The target is an archaeal NYN domain-containing protein.

Target sequence: MERVIIFIDNSNIFKGFRKYDIKADYEKLKNVICRDRELNNIFLYEGVVYPISQEKKKWYNGLSKRSGYVIKASFDKIVSSGAIEKKVDIKIAIDMISLAYENSYDTAILVSGDGDFIPVVKKIKELGKKVEVWAFRYSLANKLKEELSVEYVNYIDDILSEIAM

Starting minibinder sequence: MSKKKKEDLSEIRAELIEALMKDGDLESLVDIIARMENNGYKAEQIDKLFEDIVEFLLELNGFDEFDEEFDDDFDDDDDDN

Structure prediction before any mutation:
């Protein structure tokens, strides 16, 4: 059975959910993305400004306990949104590449349209692993799309009715 | 895990700092991660090194960008005059 790990750049897709006024059910999102494959882990990456609200803590706790998400939140005083996003992007890159070297998956599922991940995608393919991308159409970098066969590019736009709360 | 041929972490750290200071280019970062894995360092060790460096660089950039806002940390009862 194909082993997958899902890496969610949450700030990237949260912007899309807000743009389309959708409140996404992250359990349904997980199930639609994973399909019939073996999910080894699902990581949620997010930069969060202190102090974190009780609502956010409960949301993270629910994702972890009920849906199996591993929360990779960075809790920093915001210096600028770009600095926080770069820190998050680097954490994603470390995990995707390191876990490929450690043979923790057959396919990395990147939930982000950010073209900054192109070097990461190239390296993972060089290591003999597959990369699948899920992103909103407006955010998917053309050059990232070009790194993948069409069957490995998926649009969150097309599943909004399936994952809405 | 013991690899007798581990590359000197101080050199890897210097390269990582230089790469992050120049733009945080993920392409350069990918090469550094690959070298660390090939030298026997695991994801947790790589993440820790990265967190230490990012914290250092954010303090430098934060002081330049938010000097007036972050000076309150130095006024935390340490400055009597």

All structures and binding effects described here come from computation, not measurement.

## Mutant 1

It would seem that changing the binder's aspartate 23 to tryptophan and alanine 43 to leucine leaves predicted affinity lower. Asp23 only grazes target Lys86, whereas the indole lies against Ala83, Lys86, Lys87 and Ile90. But the binder docks differently, and position 43 loses its backbone hydrogen bond to target Glu102. The starting design remains the incumbent, the best so far and the parent of the next mutant.

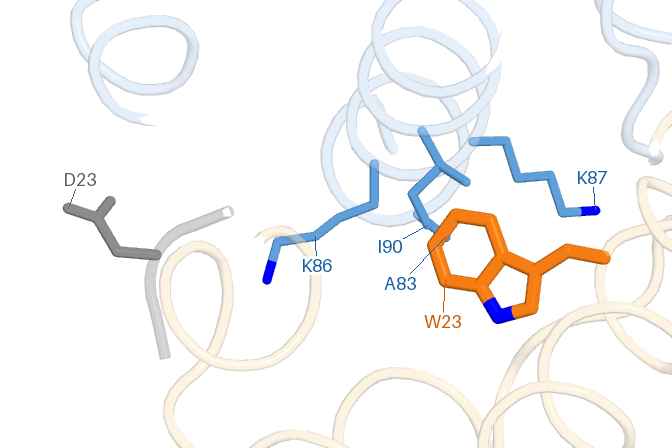
Aspartate 23 to tryptophan beside target Ala83, Lys86, Lys87 and Ile90, with the old side chain gray, the new one orange and target residues blue. Throughout, dashed lines are the polar contacts of just the one model drawn; only those that persist from model to model count as bonds in the text.

## Mutant 2

With leucine 26 changed to valine and phenylalanine 50 to methionine, the binder is predicted to prove inferior. In the incumbent, these residues in helices 2 and 3 both touch target Ile90. In the mutant's different pose neither does: Val26 meets Asp89, Ala93 and Val120, and Met50 only Ile97. The original pair may help fix the binder's orientation.

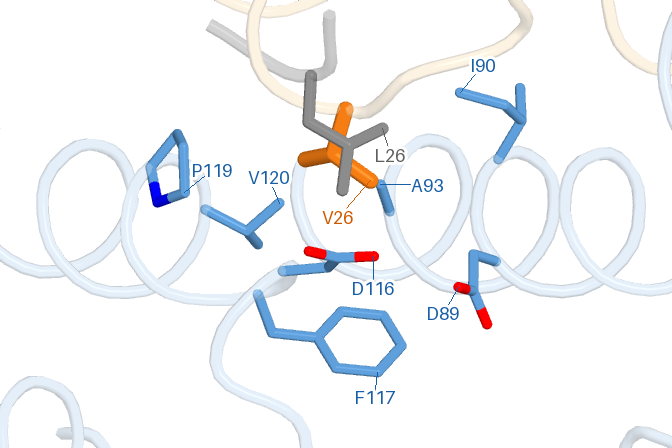
Leucine 26 to valine, with target residues including Asp89, Ile90, Ala93 and Val120.

## Mutant 3

One would expect the mutant changing isoleucine 46 to tryptophan and glutamate 51 to glutamine to bind far more weakly than the incumbent. Ile46 rests on target Ile94, and Glu51 forms salt bridges with Lys87 and Lys91. The mutant cannot be placed reliably, so crowding by the large indole is only a conjecture.

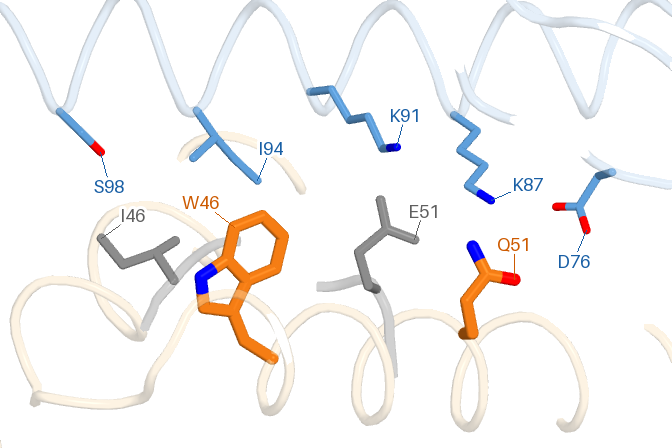
Isoleucine 46 to tryptophan and glutamate 51 to glutamine, overlaid on the earlier pose near target Lys87, Lys91 and Ile94.

## Mutant 4

The predicted outcome of changing glycine 24 to glutamine and glutamate 65 to tyrosine is no real change in binding. Position 24 keeps its hydrogen bond to target Lys86, which uses the binder's backbone and needs no side chain. Position 65 makes no lasting contact before or after. The incumbent stays.

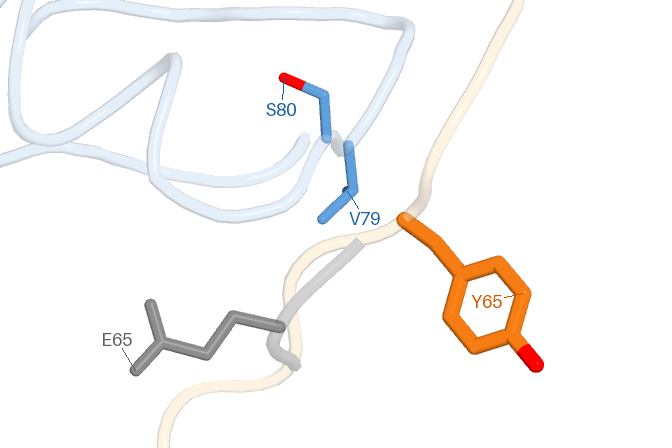
Glutamate 65 to tyrosine near target Val79 and Ser80, with the old binder overlaid on the new pose.

## Mutant 5

Changing phenylalanine 50 to tyrosine would seem to leave predicted affinity where it was. Either ring lies against target Ile90, Lys91 and Ile94, suggesting that the site accommodates a hydroxyl as long as the aromatic face remains. Phe50 is retained.

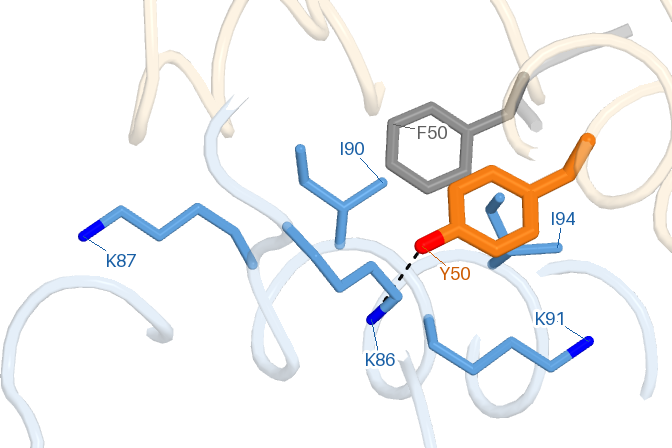
Phenylalanine 50 to tyrosine beside target Ile90, Lys91 and Ile94.

## Mutant 6

With aspartate 23 changed to asparagine and phenylalanine 50 to lysine, the model predicts a far inferior binder. No dependable pose emerges. Lysine would put a positive charge where the ring covers two target isoleucines, close to Lys87 and Lys91. That is a plausible cause, though Asn23 may contribute.

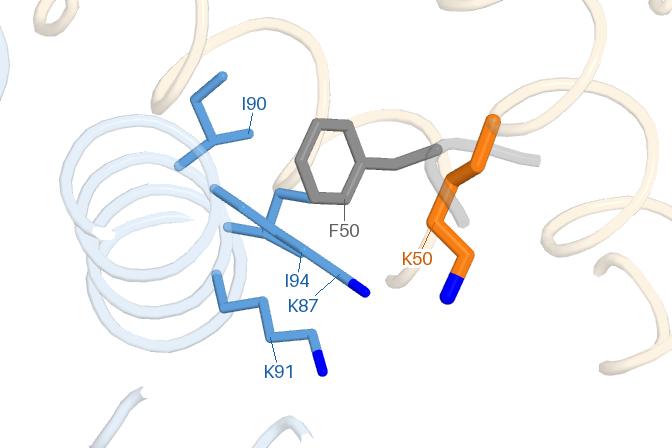
Phenylalanine 50 to lysine, overlaid on the earlier pose near target Lys87, Ile90, Lys91 and Ile94.

## Mutant 7

One would expect the lysine 42 to glutamine mutant to bind about as tightly as the incumbent. Lys42, in a binder loop, touches target Glu102, and glutamine gives up that contact, which therefore appears dispensable. The change is not kept.

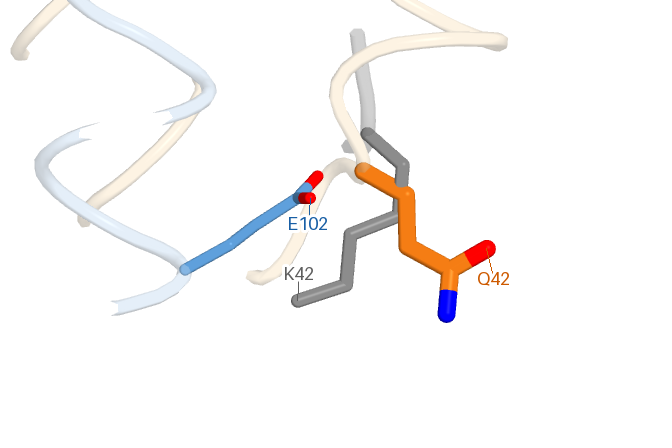
Lysine 42 to glutamine near target Glu102.

## Mutant 8

The computed outcome of changing leucine 20 to aspartate and alanine 34 to tyrosine is a loss of binding. Leu20 brushes target Ile90 and Ala34 sits against Tyr101; in the mutant's altered pose, neither replacement holds a contact. A charge in helix 1 or extra bulk in helix 2 could be responsible.

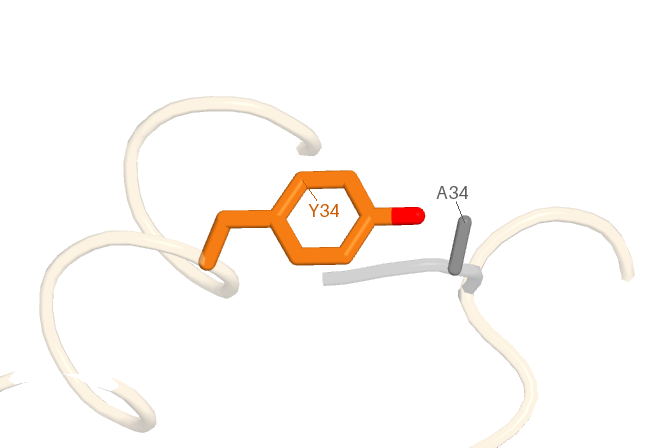
Alanine 34 to tyrosine, with the old binder overlaid on the new pose and no target residue close enough to draw.

## Mutant 9

It would seem that changing aspartate 23 to serine and aspartate 47 to threonine leaves predicted affinity far lower. The mutant has no trustworthy pose. Asp23 only skims target Lys86, and Asp47 only Lys91 and Ile94, so these light contacts do not explain so large a loss.

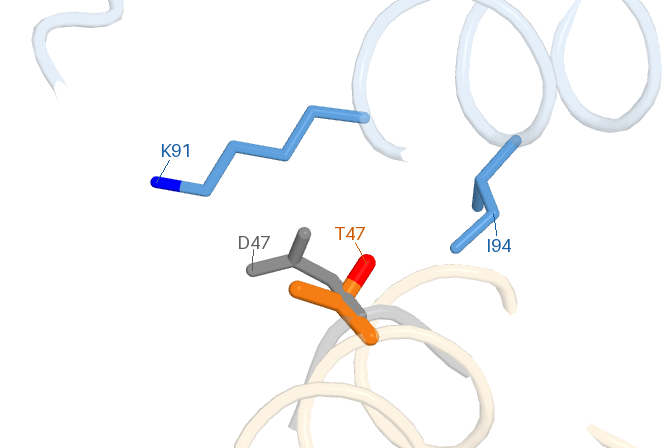
Aspartate 47 to threonine near target Lys91 and Ile94.

## Mutant 10

With glycine 24 changed to tyrosine and glutamate 37 to isoleucine, the binder is expected to prove inferior. It adopts another pose, in which Tyr24 meets target Ile90 but lacks the backbone bond to Lys86. Ile37 loses the glutamate's contacts with Ser98, Tyr101 and Glu102, a patch that may suit polar side chains better.

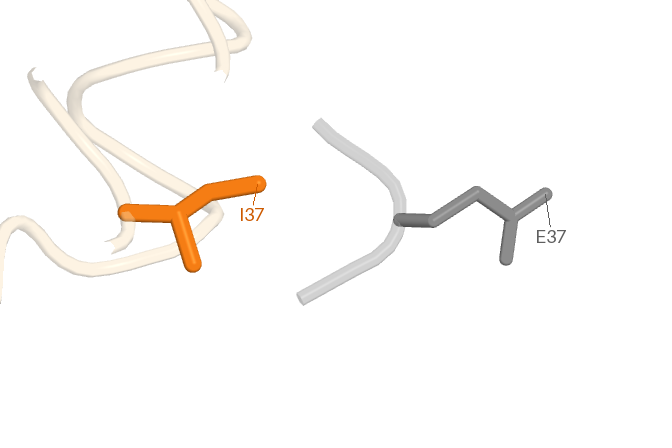
Glutamate 37 to isoleucine, with the old binder overlaid on the new pose and no target residue within drawing range.

## Mutant 11

One would expect the glutamate 51 to serine mutant to bind more tightly than the incumbent. Serine forfeits the salt bridges to target Lys87 and Lys91 and makes no steady contact itself. The pose shifts, however: binder Ile33 reaches Ala93, binder Asn38 hydrogen-bonds to Tyr101, and binder Glu37 leaves the like-charged Glu102. Exposed salt bridges often contribute little, and the improved seating of helix 2 may outweigh them. This mutant becomes the incumbent.

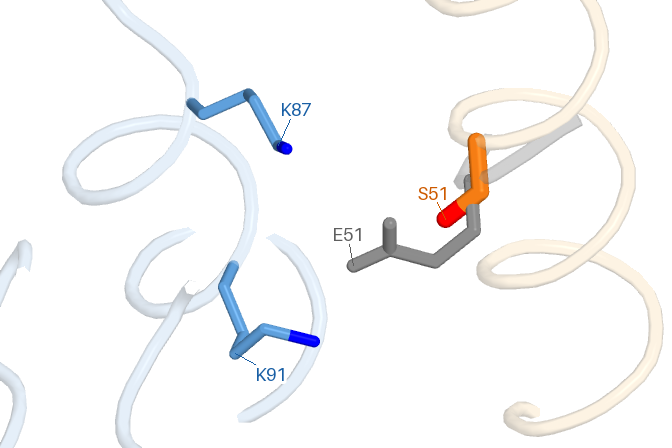
Glutamate 51 to serine near target Lys87 and Lys91.

## Mutant 12

The predicted outcome of changing alanine 43 to arginine and asparagine 61 to alanine is a large gain in binding. Ala43 scarcely reaches the target. Arginine extends along target Ser98 and Leu99 and forms a salt bridge with Asp95, despite the nearby positive charge of Lys72. Leucine, tried here earlier, offers no such ion pair. Position 61 makes no steady contact either way, so arginine is the likelier cause, though it is not tested alone. Both changes pass into the new incumbent.

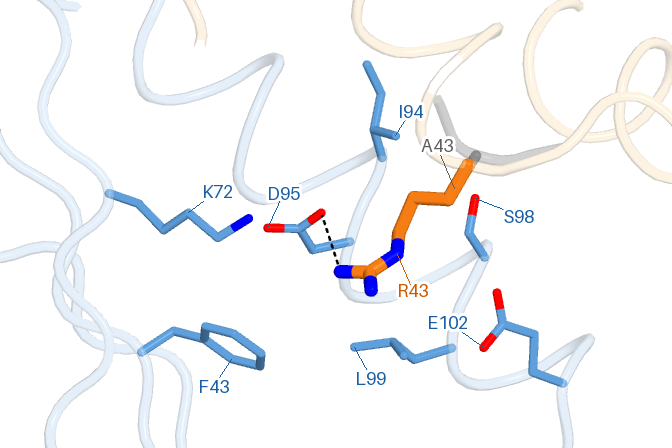
Alanine 43 to arginine, with target residues including Lys72, Asp95, Ser98 and Leu99.

## Mutant 13

Changing aspartate 80 to histidine would seem to leave predicted affinity unaltered. Neither residue, at the end of the binder's acidic tail, engages the target steadily. The incumbent stands.

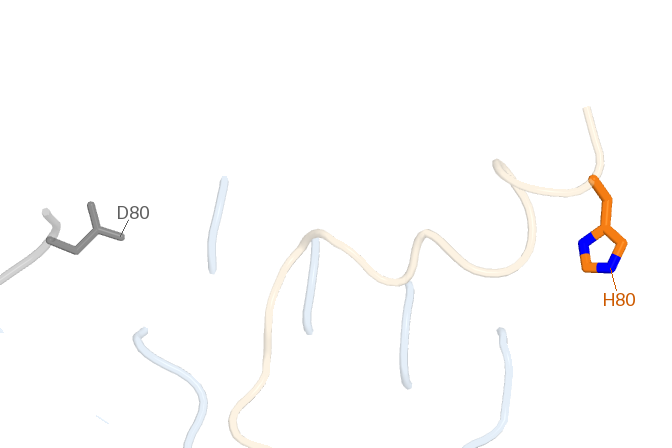
Aspartate 80 to histidine, with the old binder overlaid on the new pose and no target residue near enough to show.

## Mutant 14

With leucine 26 changed to threonine and isoleucine 46 to valine, the prediction is an inferior binder. Leu26 now rests on target Phe117; threonine instead touches Pro119 and Asp116, hydrogen-bonding to the latter's backbone. Val46 still meets Ile94. Both side chains are shorter, and the new bond may not repay the lost nonpolar surface.

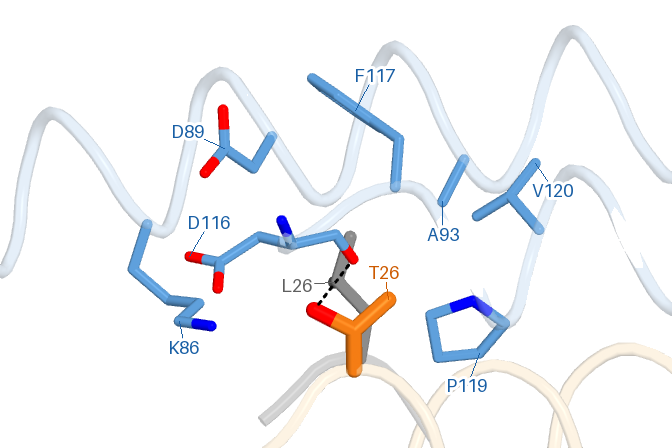
Leucine 26 to threonine, with target residues including Asp116, Phe117 and Pro119.

## Mutant 15

One would expect the mutant changing valine 54 to aspartate and glutamate 55 to tyrosine to bind far more weakly than the incumbent. Asp54 keeps valine's contact with target Lys87 and adds a salt bridge, while position 55 stays out of steady contact. The contacts alone do not account for the loss; stripping water from the carboxylate may cost more than the ion pair returns.

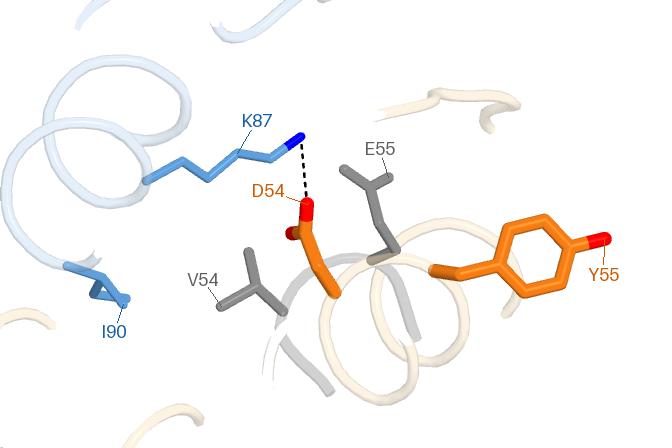
Valine 54 to aspartate and glutamate 55 to tyrosine, with target Lys87 and Ile90.

## Mutant 16

The computed outcome of changing glutamate 65 to asparagine and phenylalanine 74 to glycine is essentially unchanged binding. Asn65 trades a salt bridge with target Lys87 for a hydrogen bond and escapes the like charge of Asp76. Gly74 loses the ring's contacts with target Tyr60 and Ile71. These tail contacts appear to matter little, or the effects offset each other. Neither change is kept.

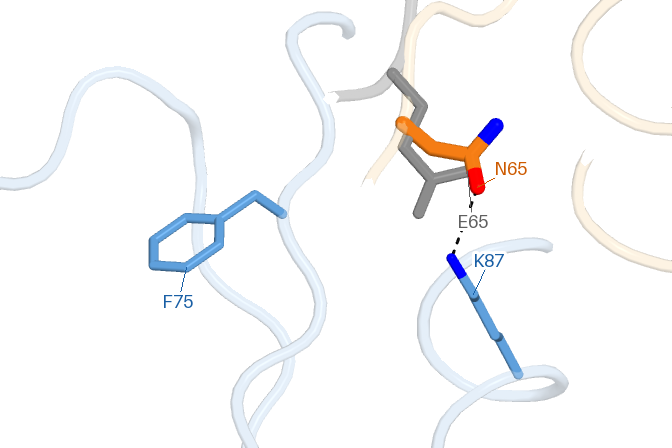
Glutamate 65 to asparagine near target Phe75 and Lys87, with the old binder overlaid on the new pose.

## Mutant 17

It would seem that changing phenylalanine 50 to leucine and valine 54 to threonine leaves predicted affinity far lower. The binder docks differently, position 50 leaving target Ile90 and Ile94 and position 54 leaving Lys87. These conservative changes remove an aromatic face and add a hydroxyl on neighboring turns of helix 3, perhaps weakening one continuous nonpolar patch.

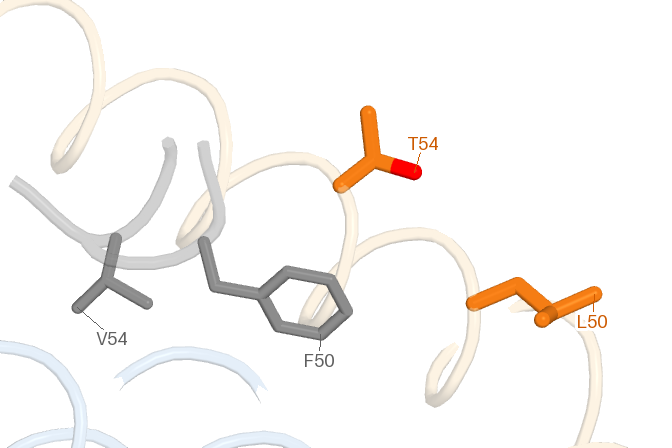
Phenylalanine 50 to leucine and valine 54 to threonine, with the old binder overlaid on the new pose and no target residue close enough to draw.

## Mutant 18

With leucine 26 changed to methionine and aspartate 47 to histidine, the binder is predicted to prove superior. Where leucine touches target Phe117, the longer, flexible methionine spreads across Asp89, Ala93, Asp116, Pro119 and Val120. His47 gives up a salt bridge with target Lys91 but lies against Lys91 and Ile94 and hydrogen-bonds to Asp95. Either change or both may supply the gain, and both are kept.

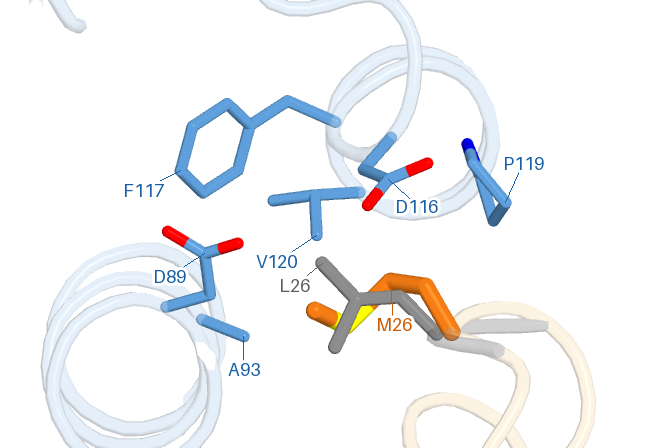
Leucine 26 to methionine, with target residues including Asp89, Ala93, Asp116, Pro119 and Val120.

## What the target wants

Mutant 18 is the best design overall, with a confidently modelled interface and far stronger predicted binding than the start. It carries Met26, Arg43, His47, Ser51 and Ala61.

Final sequence: MSKKKKEDLSEIRAELIEALMKDGDMESLVDIIARMENNGYKREQIHKLFSDIVEFLLELAGFDEFDEEFDDDFDDDDDDN

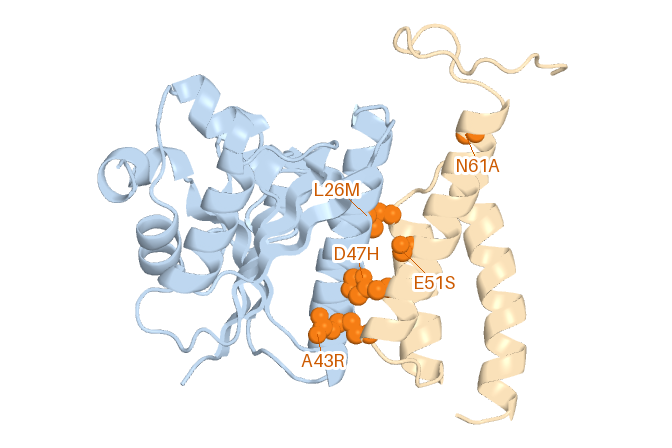
The final complex, with the target pale blue, the binder pale orange and the side chains that differ from the start as orange spheres.

The predictions favor a nonpolar core across binder helices 2 and 3. Leu29, Val30, Ile33, Ile46 and Phe50 together cover target Ile90, Ile94, Ile97 and Val120, while Val54 leans on Lys87. Position 50 does best with an aromatic ring, and position 26 with a long nonpolar side chain reaching toward Pro119 and Val120.

Around this core they favor arginine at 43 and histidine at 47, both addressing target Asp95, and serine over glutamate at 51. Polar binder residues at 37 and 38 hydrogen-bond to target Ser98 and Tyr101, and the backbone at 24 to Lys86. The tail positions tried, and position 42, appear tolerant.

Predicted binding falls in mutants with short branched residues at 26, nonaromatic ones at 50, polar ones at 54, tyrosine at 34, tryptophan or valine at 46, or a replacement for Asp23. Each comes paired with another change, so these cautions are provisional. A salt bridge to the target's lysines is no guarantee of better predicted binding.